User: An exposed tryptophan sits on a helix of my target, a nucleotidyltransferase domain-containing protein from Halobacillus. How does my nanobody meet the surface around it?

Target: MIPISIIEQITIIADNFSTIDRILLFGSRAYGDHQEDSDIDLAVIAPRMQQFEWLDFSDEIEDKVETLLSIDLIKWEGAPETLQQEINNCYQIVYSRN

Starting nanobody: QVQLQESGGGLVEAGGSLRLSCLGSGLTSSLYATGWFRQAPGKEREFVASIDFIVDTRNYADSVKGRFTISRDNAKNTVYLQMSSLKPEDTAVYYCAGVGKGGEVVWGQGTQVTVSS

The predicted pose of the binder on its target:
């Protein structure tokens, strides 16, 4: 689980990138066995996103999300199959484009 | 591990040219793209240019199109930003960033560019 204020900030940023389909929370915060200072692990599903858009999105998350927690981004389409399976077994949806 | 180091910044007259270099070290074959960002005092860091190593495409911010050119020398593990027709508003710290297959991003420490009028 992550604070609602962080979800709101991520949503504002993600809305500016039409190529983002979904953002999934995974790792200890999705399982619920995290500590207060645990990283926020996010998988971004964006099959049409080009590398310059990814760089720009990554920069905006780092720059504009107000938190002391580390936000670790991965691109779903570039993740190893074993990690994709792990995420599919336990995730929470943070952002979904309609 | 990948590390990036910028160089080539300095003081240049308006209308002049500079060439920035982004030298990669470590496991640079793991990078899928490299980009340039800049940050002027009191402003947010903004995208300047990028080169995708897989499909060999280049992208530019509207403010630099036609004046800046990004290029790569794969043998030297170096990405260049050729800047021409420089304006005082191009004054900033320029950072290079690399992105790997899984989306991991690594940043350089930056190089100062100052354009005098």
């Amino acid at each position: 689980m992550i604070p609602i204020s962080i979800i709101e900030q991520i949503t504002i940023i993600a809305d500016n990138f039409s190529t983002i389909d979904r953002i999934l929370l995974f790792g200890s915060r999705a399982y619920g066995d995290h500590q207060e200072d645990s990283d926020i692990d996010l998988a971004v599903i964006a099959p049409r996103m080009q590398q310059f858009e990814w760089l720009d999105f990554s920069d905006e998350i780092e720059d504009k999300v107000e938190t002391l927690l580390s936000i670790d981004l991965i691109k779903w389409e570039g993740a190893p199959e074993t990690l994709q399976q792990e995420i599919n077994n336990c995730y929470q949806i943070v952002y979904s484009r309609n | 591990q990948v590390q990036l180091q910028e160089s080539g910044g300095g003081l240049v007259e308006a209308g002049g040219s500079l060439r920035l270099s982004c030298l990669g070290s470590g496991l640079t074959s793991s990078l899928y793209a490299t980009g340039w960002f800049r940050q002027a005092p009191g402003k947010e860091r903004e995208f300047v240019a990028s080169i995708d190593f897989i499909v060999d495409t280049r992208n530019y911010a509207d403010s630099v199109k036609g004046r800046f050119t990004i290029s790569r020398d794969n043998a030297k593990n170096t990405v260049y930003l050729q800047m021409s027709s420089l304006k005082p508003e191009d004054t900033a710290v320029y950072y290079c960033a690399g992105v790997g297959k899984g989306g991991e991003v690594v940043w350089g420490q930056g190089t100062q560019v100052t354009v005098s009028s």

Reply: The structures and binding effects here are all computed rather than measured, so they may be mistaken. Numbering runs sequentially along each chain, with no antibody scheme.

The tryptophan is target W54. The nanobody's CDR3 loop lies against it, neighbouring L55 and a nearby strand, while CDR1 and CDR2 meet target Q51 and F52. The framework covers more of the helix, including its acidic D59 and E62.

User: Characterise the binding outcome of the nanobody mutation G102D.

Reply: Improved binding is predicted, so G102D enters the working design, the best so far and the basis for the next round. Both glycine and aspartate at this CDR3 position form a backbone-to-backbone hydrogen bond with target K75. Aspartate may stiffen the loop or complement the lysine's charge, though no salt bridge appears.

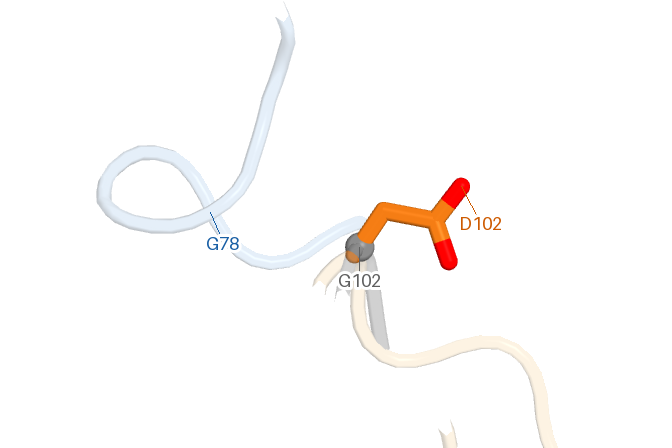
G102D near target G78, with the old side chain gray, the new one orange and the target's residues blue. Throughout, dashed lines are the polar contacts of just the one model drawn; the discussion ignores those that don't recur across predictions.

User: How would you describe the impact of T34V on binding?

Reply: Positive, the prediction says, and V34 is kept. This CDR1 residue only grazes target L55 before and after, so the contacts do not explain the gain.

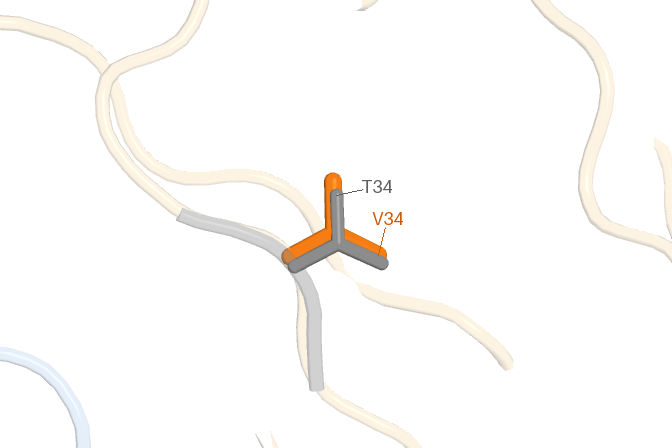
T34V, with no target residue near enough to draw.

User: Would G103Y disrupt binding to the target?

Reply: Yes, severe disruption is predicted, and glycine stays. The backbone of G103 in CDR3 hydrogen-bonds to target W54, whereas the tyrosine variant cannot be placed reliably. The loop may need glycine's small size or flexibility here.

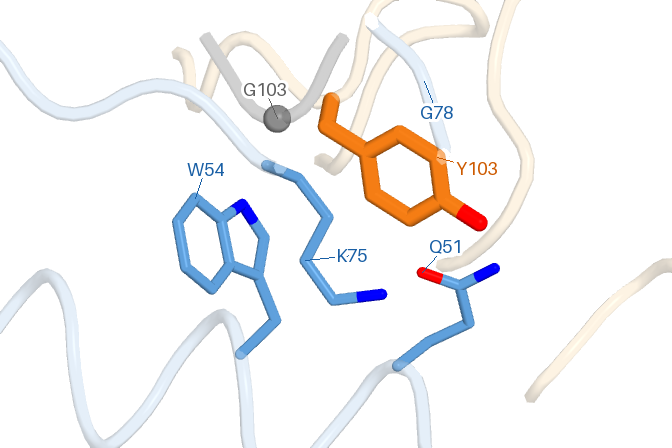
G103Y with target Q51, W54, K75 and G78.

User: Would one anticipate the E104K variant to bind less well than the working design?

Reply: No, better binding is expected, and K104 joins D102 and V34. Glutamate at this CDR3 position only brushes target L73, while lysine rests against target I74. Its long hydrocarbon stem probably suits that nonpolar side chain, and its positive charge may suit a generally acidic target.

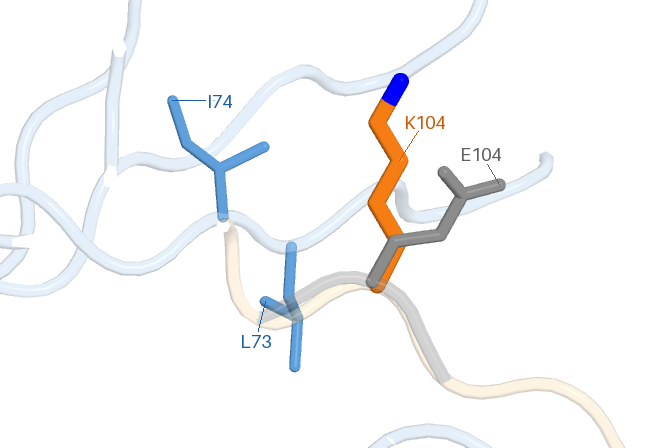
E104K beside target L73 and I74.

User: Identify the impact of G103Y on binding strength with K104 in place.

Reply: Predicted binding strength again falls steeply, so the mutation is dropped. Tyrosine keeps the backbone hydrogen bond to target W54 and lies against W54, K75 and G78, while binder Y32, E44 and R45 gain contacts. But CDR3 loses its hold elsewhere: binder K101 on target G78, D102 on target K75 and K104 on target I74. Fitting the ring in seems to displace the surrounding loop.

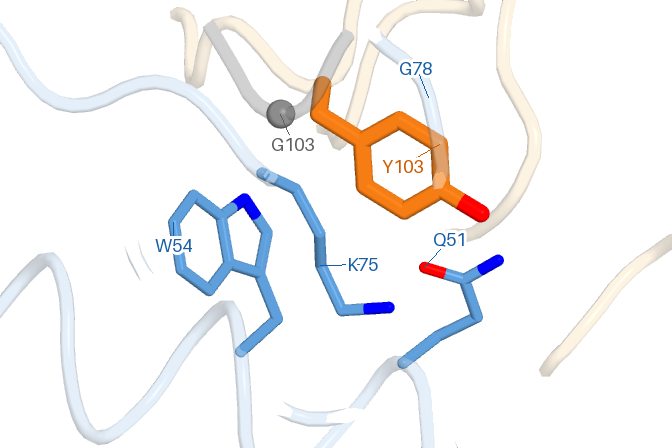
G103Y among target Q51, W54, K75 and G78.

User: Characterise the binding outcome of V99I.

Reply: Greatly impaired binding is predicted, and valine stays. V99 in CDR3 nestles against target W54 and L55, but with isoleucine no dependable binding arrangement emerges. Both residues are hydrophobic, which suggests there is little room for even one more carbon.

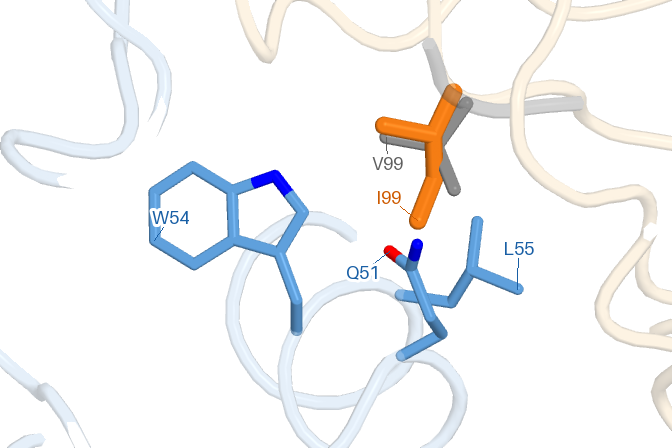
V99I with target Q51, W54 and L55.

User: How would you describe the impact of K101H?

Reply: Strongly negative, by the prediction, so lysine is retained. K101 in CDR3 leans on target G78, and the histidine variant has no convincing fit. A short, rigid, mostly neutral ring may suit this loop poorly, but that modest contact hardly explains so large a drop.

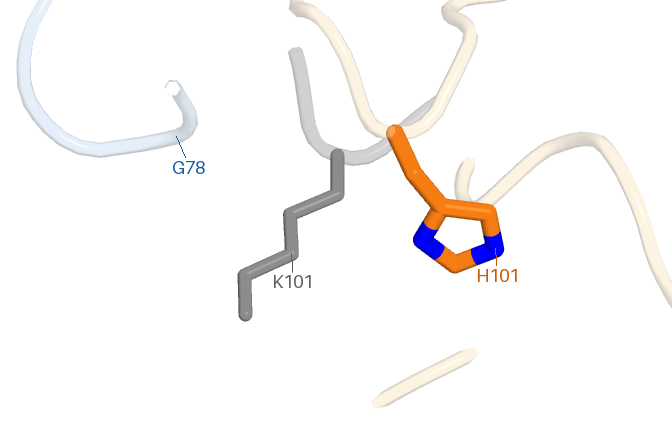
K101H near target G78.

User: Would V34N disrupt binding?

Reply: No, modelled binding looks about the same, and the working design keeps V34. Asparagine skims target L55 just as valine does. Binder E44 moves away from the like-charged target D63, while binder V99 loses contact with target W54, changes that may offset each other. Position 34 apparently need not be hydrophobic.

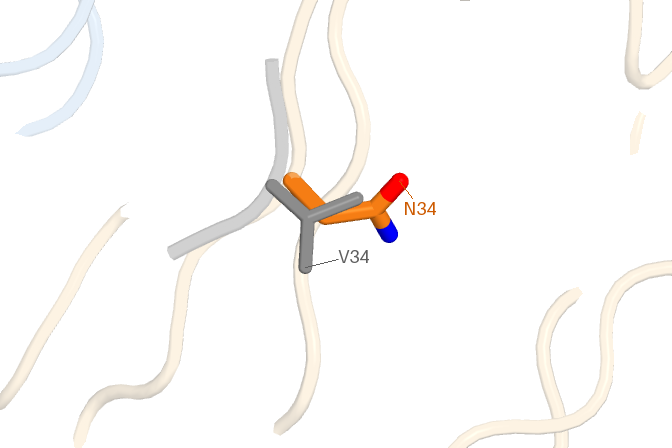
V34N, with no target residue within drawing distance.

User: Would one anticipate the A33L variant to bind less well than the working design?

Reply: Yes, much weaker binding is expected, and alanine stays. A33 in CDR1 sits against target Q51, and the leucine variant cannot be positioned with confidence. A space that takes a methyl group is probably too tight for leucine.

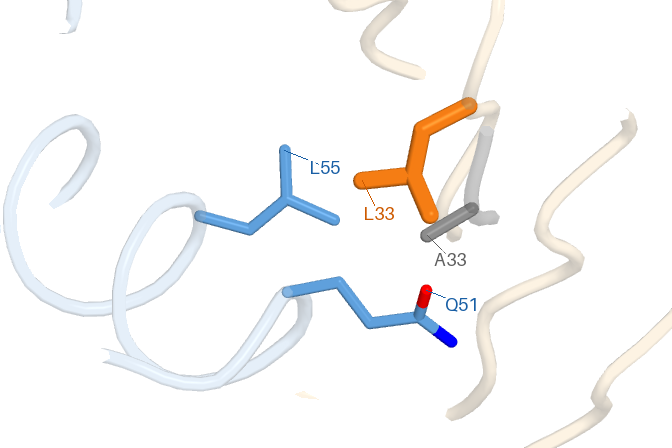
A33L with target Q51 and L55.

User: Identify the impact of G35N on binding strength.

Reply: Computed binding strength decreases sharply, so G35 remains. This CDR1 glycine lies just within reach of target L55, and the variant yields no trustworthy complex. Adding a polar side chain may crowd that hydrophobic region or disturb the nanobody's own packing.

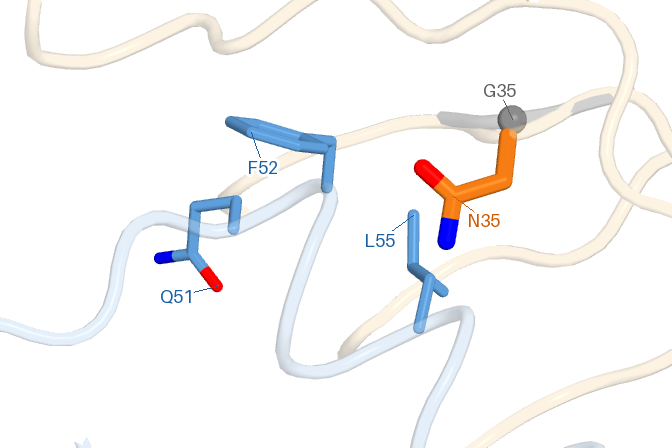
G35N laid onto the earlier design's pose, with target Q51, F52 and L55.

User: Characterise the binding outcome of D102N.

Reply: Impaired binding is predicted, and D102 stays. Asparagine preserves the backbone bond to target K75 and adds contact with target I74, while binder K101 leaves target G78. Since aspartate outperforms both glycine and its own neutral look-alike, its negative charge probably contributes.

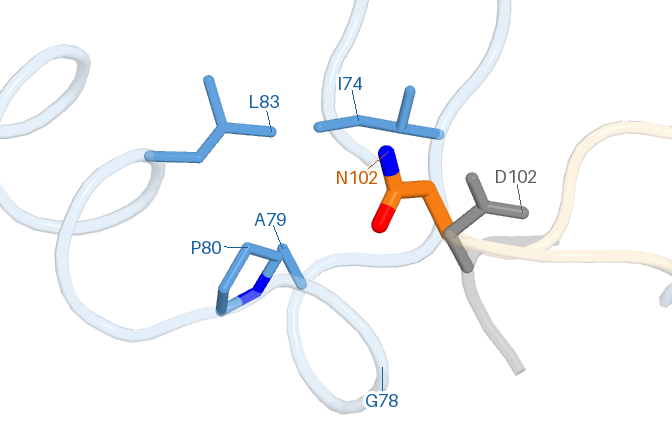
D102N with target I74, G78, A79, P80 and L83.

User: How would you describe the impact of Y32R?

Reply: Negligible, as predicted here, so it is not adopted. Tyrosine at this CDR1 position scarcely reaches target Q51, whereas arginine settles against it. That gain may be cancelled by lost packing of binder F37, R45 and K101 against target D56, D59 and G78, respectively.

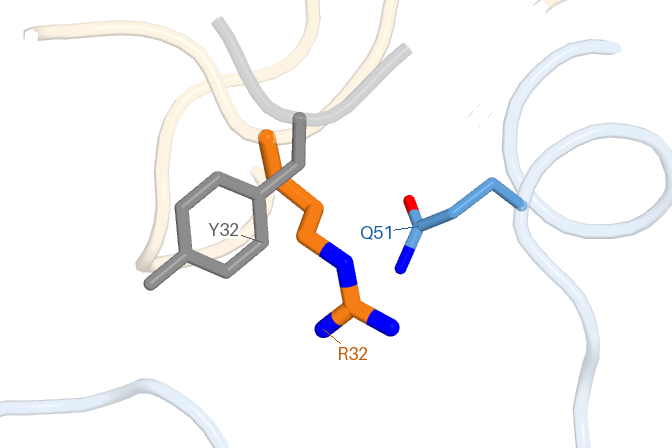
Y32R beside target Q51.

User: Would Y32T disrupt binding?

Reply: No, it is predicted to enhance binding, and T32 enters the working design. Threonine replaces tyrosine's glancing touch with a hydrogen bond to target Q51. Its short side chain plausibly puts a hydroxyl at a suitable distance from the glutamine, and this seems to outweigh the packing lost by binder R45 on target D59 and binder K101 on target G78.

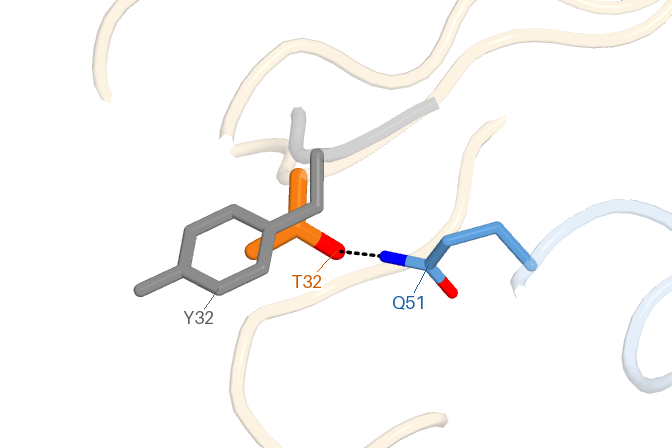
Y32T beside target Q51.

User: Would one anticipate the S50D variant to bind less well than the working design?

Reply: Yes, far weaker binding is expected, and serine is kept. S50 in CDR2 lightly touches target F52 and L55, while the aspartate variant finds no reliable placement. Burying a charge beside those hydrophobic residues is probably costly.

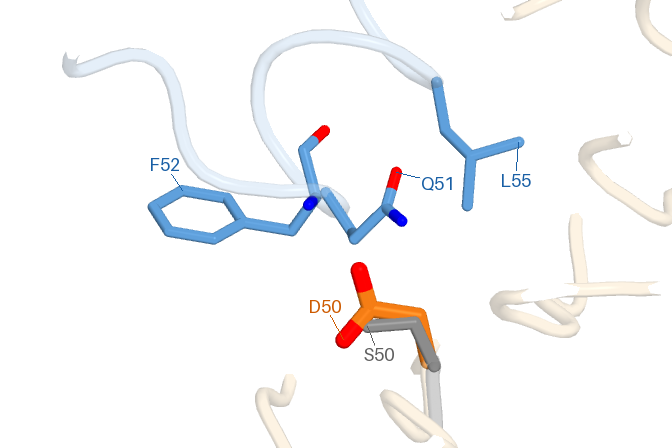
S50D with target Q51, F52 and L55.

User: Identify the impact of D52G on binding strength.

Reply: Predicted binding strength decreases greatly, so aspartate stays. Binder D52 in CDR2 rests on target Q51, and without its side chain the modelled complex becomes uncertain. Glycine may both remove that support and loosen the loop.

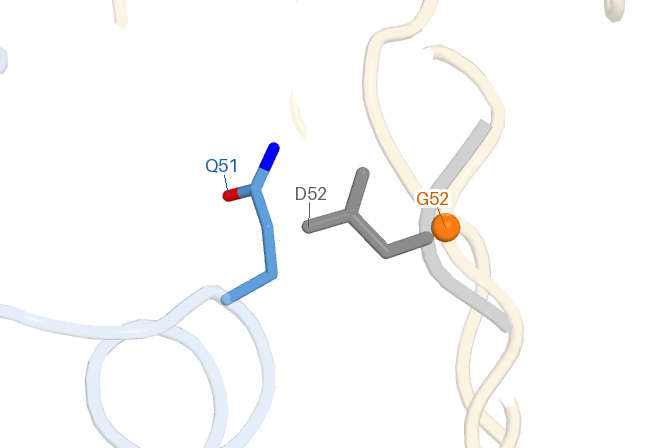
D52G laid onto the earlier design's pose, with target Q51.

User: Characterise the binding outcome of V99F.

Reply: Severely impaired binding is predicted, and the mutation is set aside. Where valine fits against target W54 and L55, phenylalanine gives no credible arrangement. As with isoleucine, excess bulk is the likely cause.

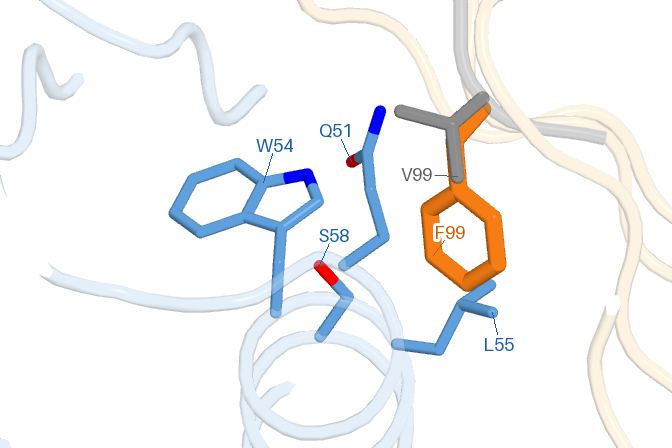
V99F laid onto the earlier design's pose, with target Q51, W54, L55 and S58.

User: How would you describe the impact of V99L?

Reply: Negative in the prediction, though less so than V99I or V99F, and valine stays. Leucine holds on to target W54 and L55 and also reaches Q51. Binder T32 gains a backbone hydrogen bond to target Q51, and binder E44 and R45 gain packing against target K64 and D59. These additions do not explain the decline. Perhaps leucine's shape lets it squeeze in, but with some strain.

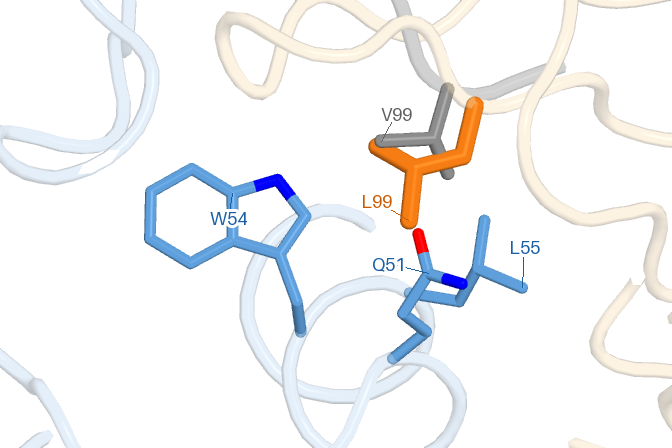
V99L with target Q51, W54 and L55.

User: Which design comes out best overall?

Reply: The one carrying Y32T/T34V/G102D/E104K. It is predicted to bind far better than the starting nanobody, with a confidently modelled interface.

Final sequence: QVQLQESGGGLVEAGGSLRLSCLGSGLTSSLTAVGWFRQAPGKEREFVASIDFIVDTRNYADSVKGRFTISRDNAKNTVYLQMSSLKPEDTAVYYCAGVGKDGKVVWGQGTQVTVSS

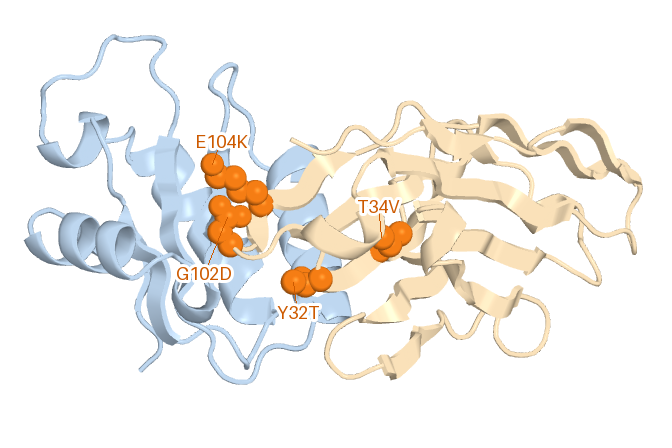
The whole final complex, with the target pale blue, the binder pale orange and the side chains that differ from the start as orange spheres.

User: What does this target want from a binder?

Reply: The predictions favor a close hydrophobic fit around target W54 and L55, with valine at binder position 99 and glycine at 103, whose backbone bonds to the tryptophan. Along the target's strand, they favor aspartate at binder 102, backbone-bonded to target K75, and lysine at 104 against target I74. Around target Q51, they favor compact binder residues: a hydrogen-bonding T32, a small A33 and D52. At binder 34, valine beats threonine for unclear reasons, and asparagine does about as well as valine.

The rest of the modelled interface is untested by mutation. Binder F47 and N59 cover target F52, and binder F37 and V105 cover target L55. Binder R45 and W107 engage target D59 and E62, while binder E44 forms a salt bridge with target K64.

The predictions argue against larger side chains at binder 33, 35, 99 and 103, a negative charge at 50, glycine at 52, histidine at 101 and neutralising 102. Extra contacts alone do not earn better predicted binding here, and side chains that suit the available space fare best.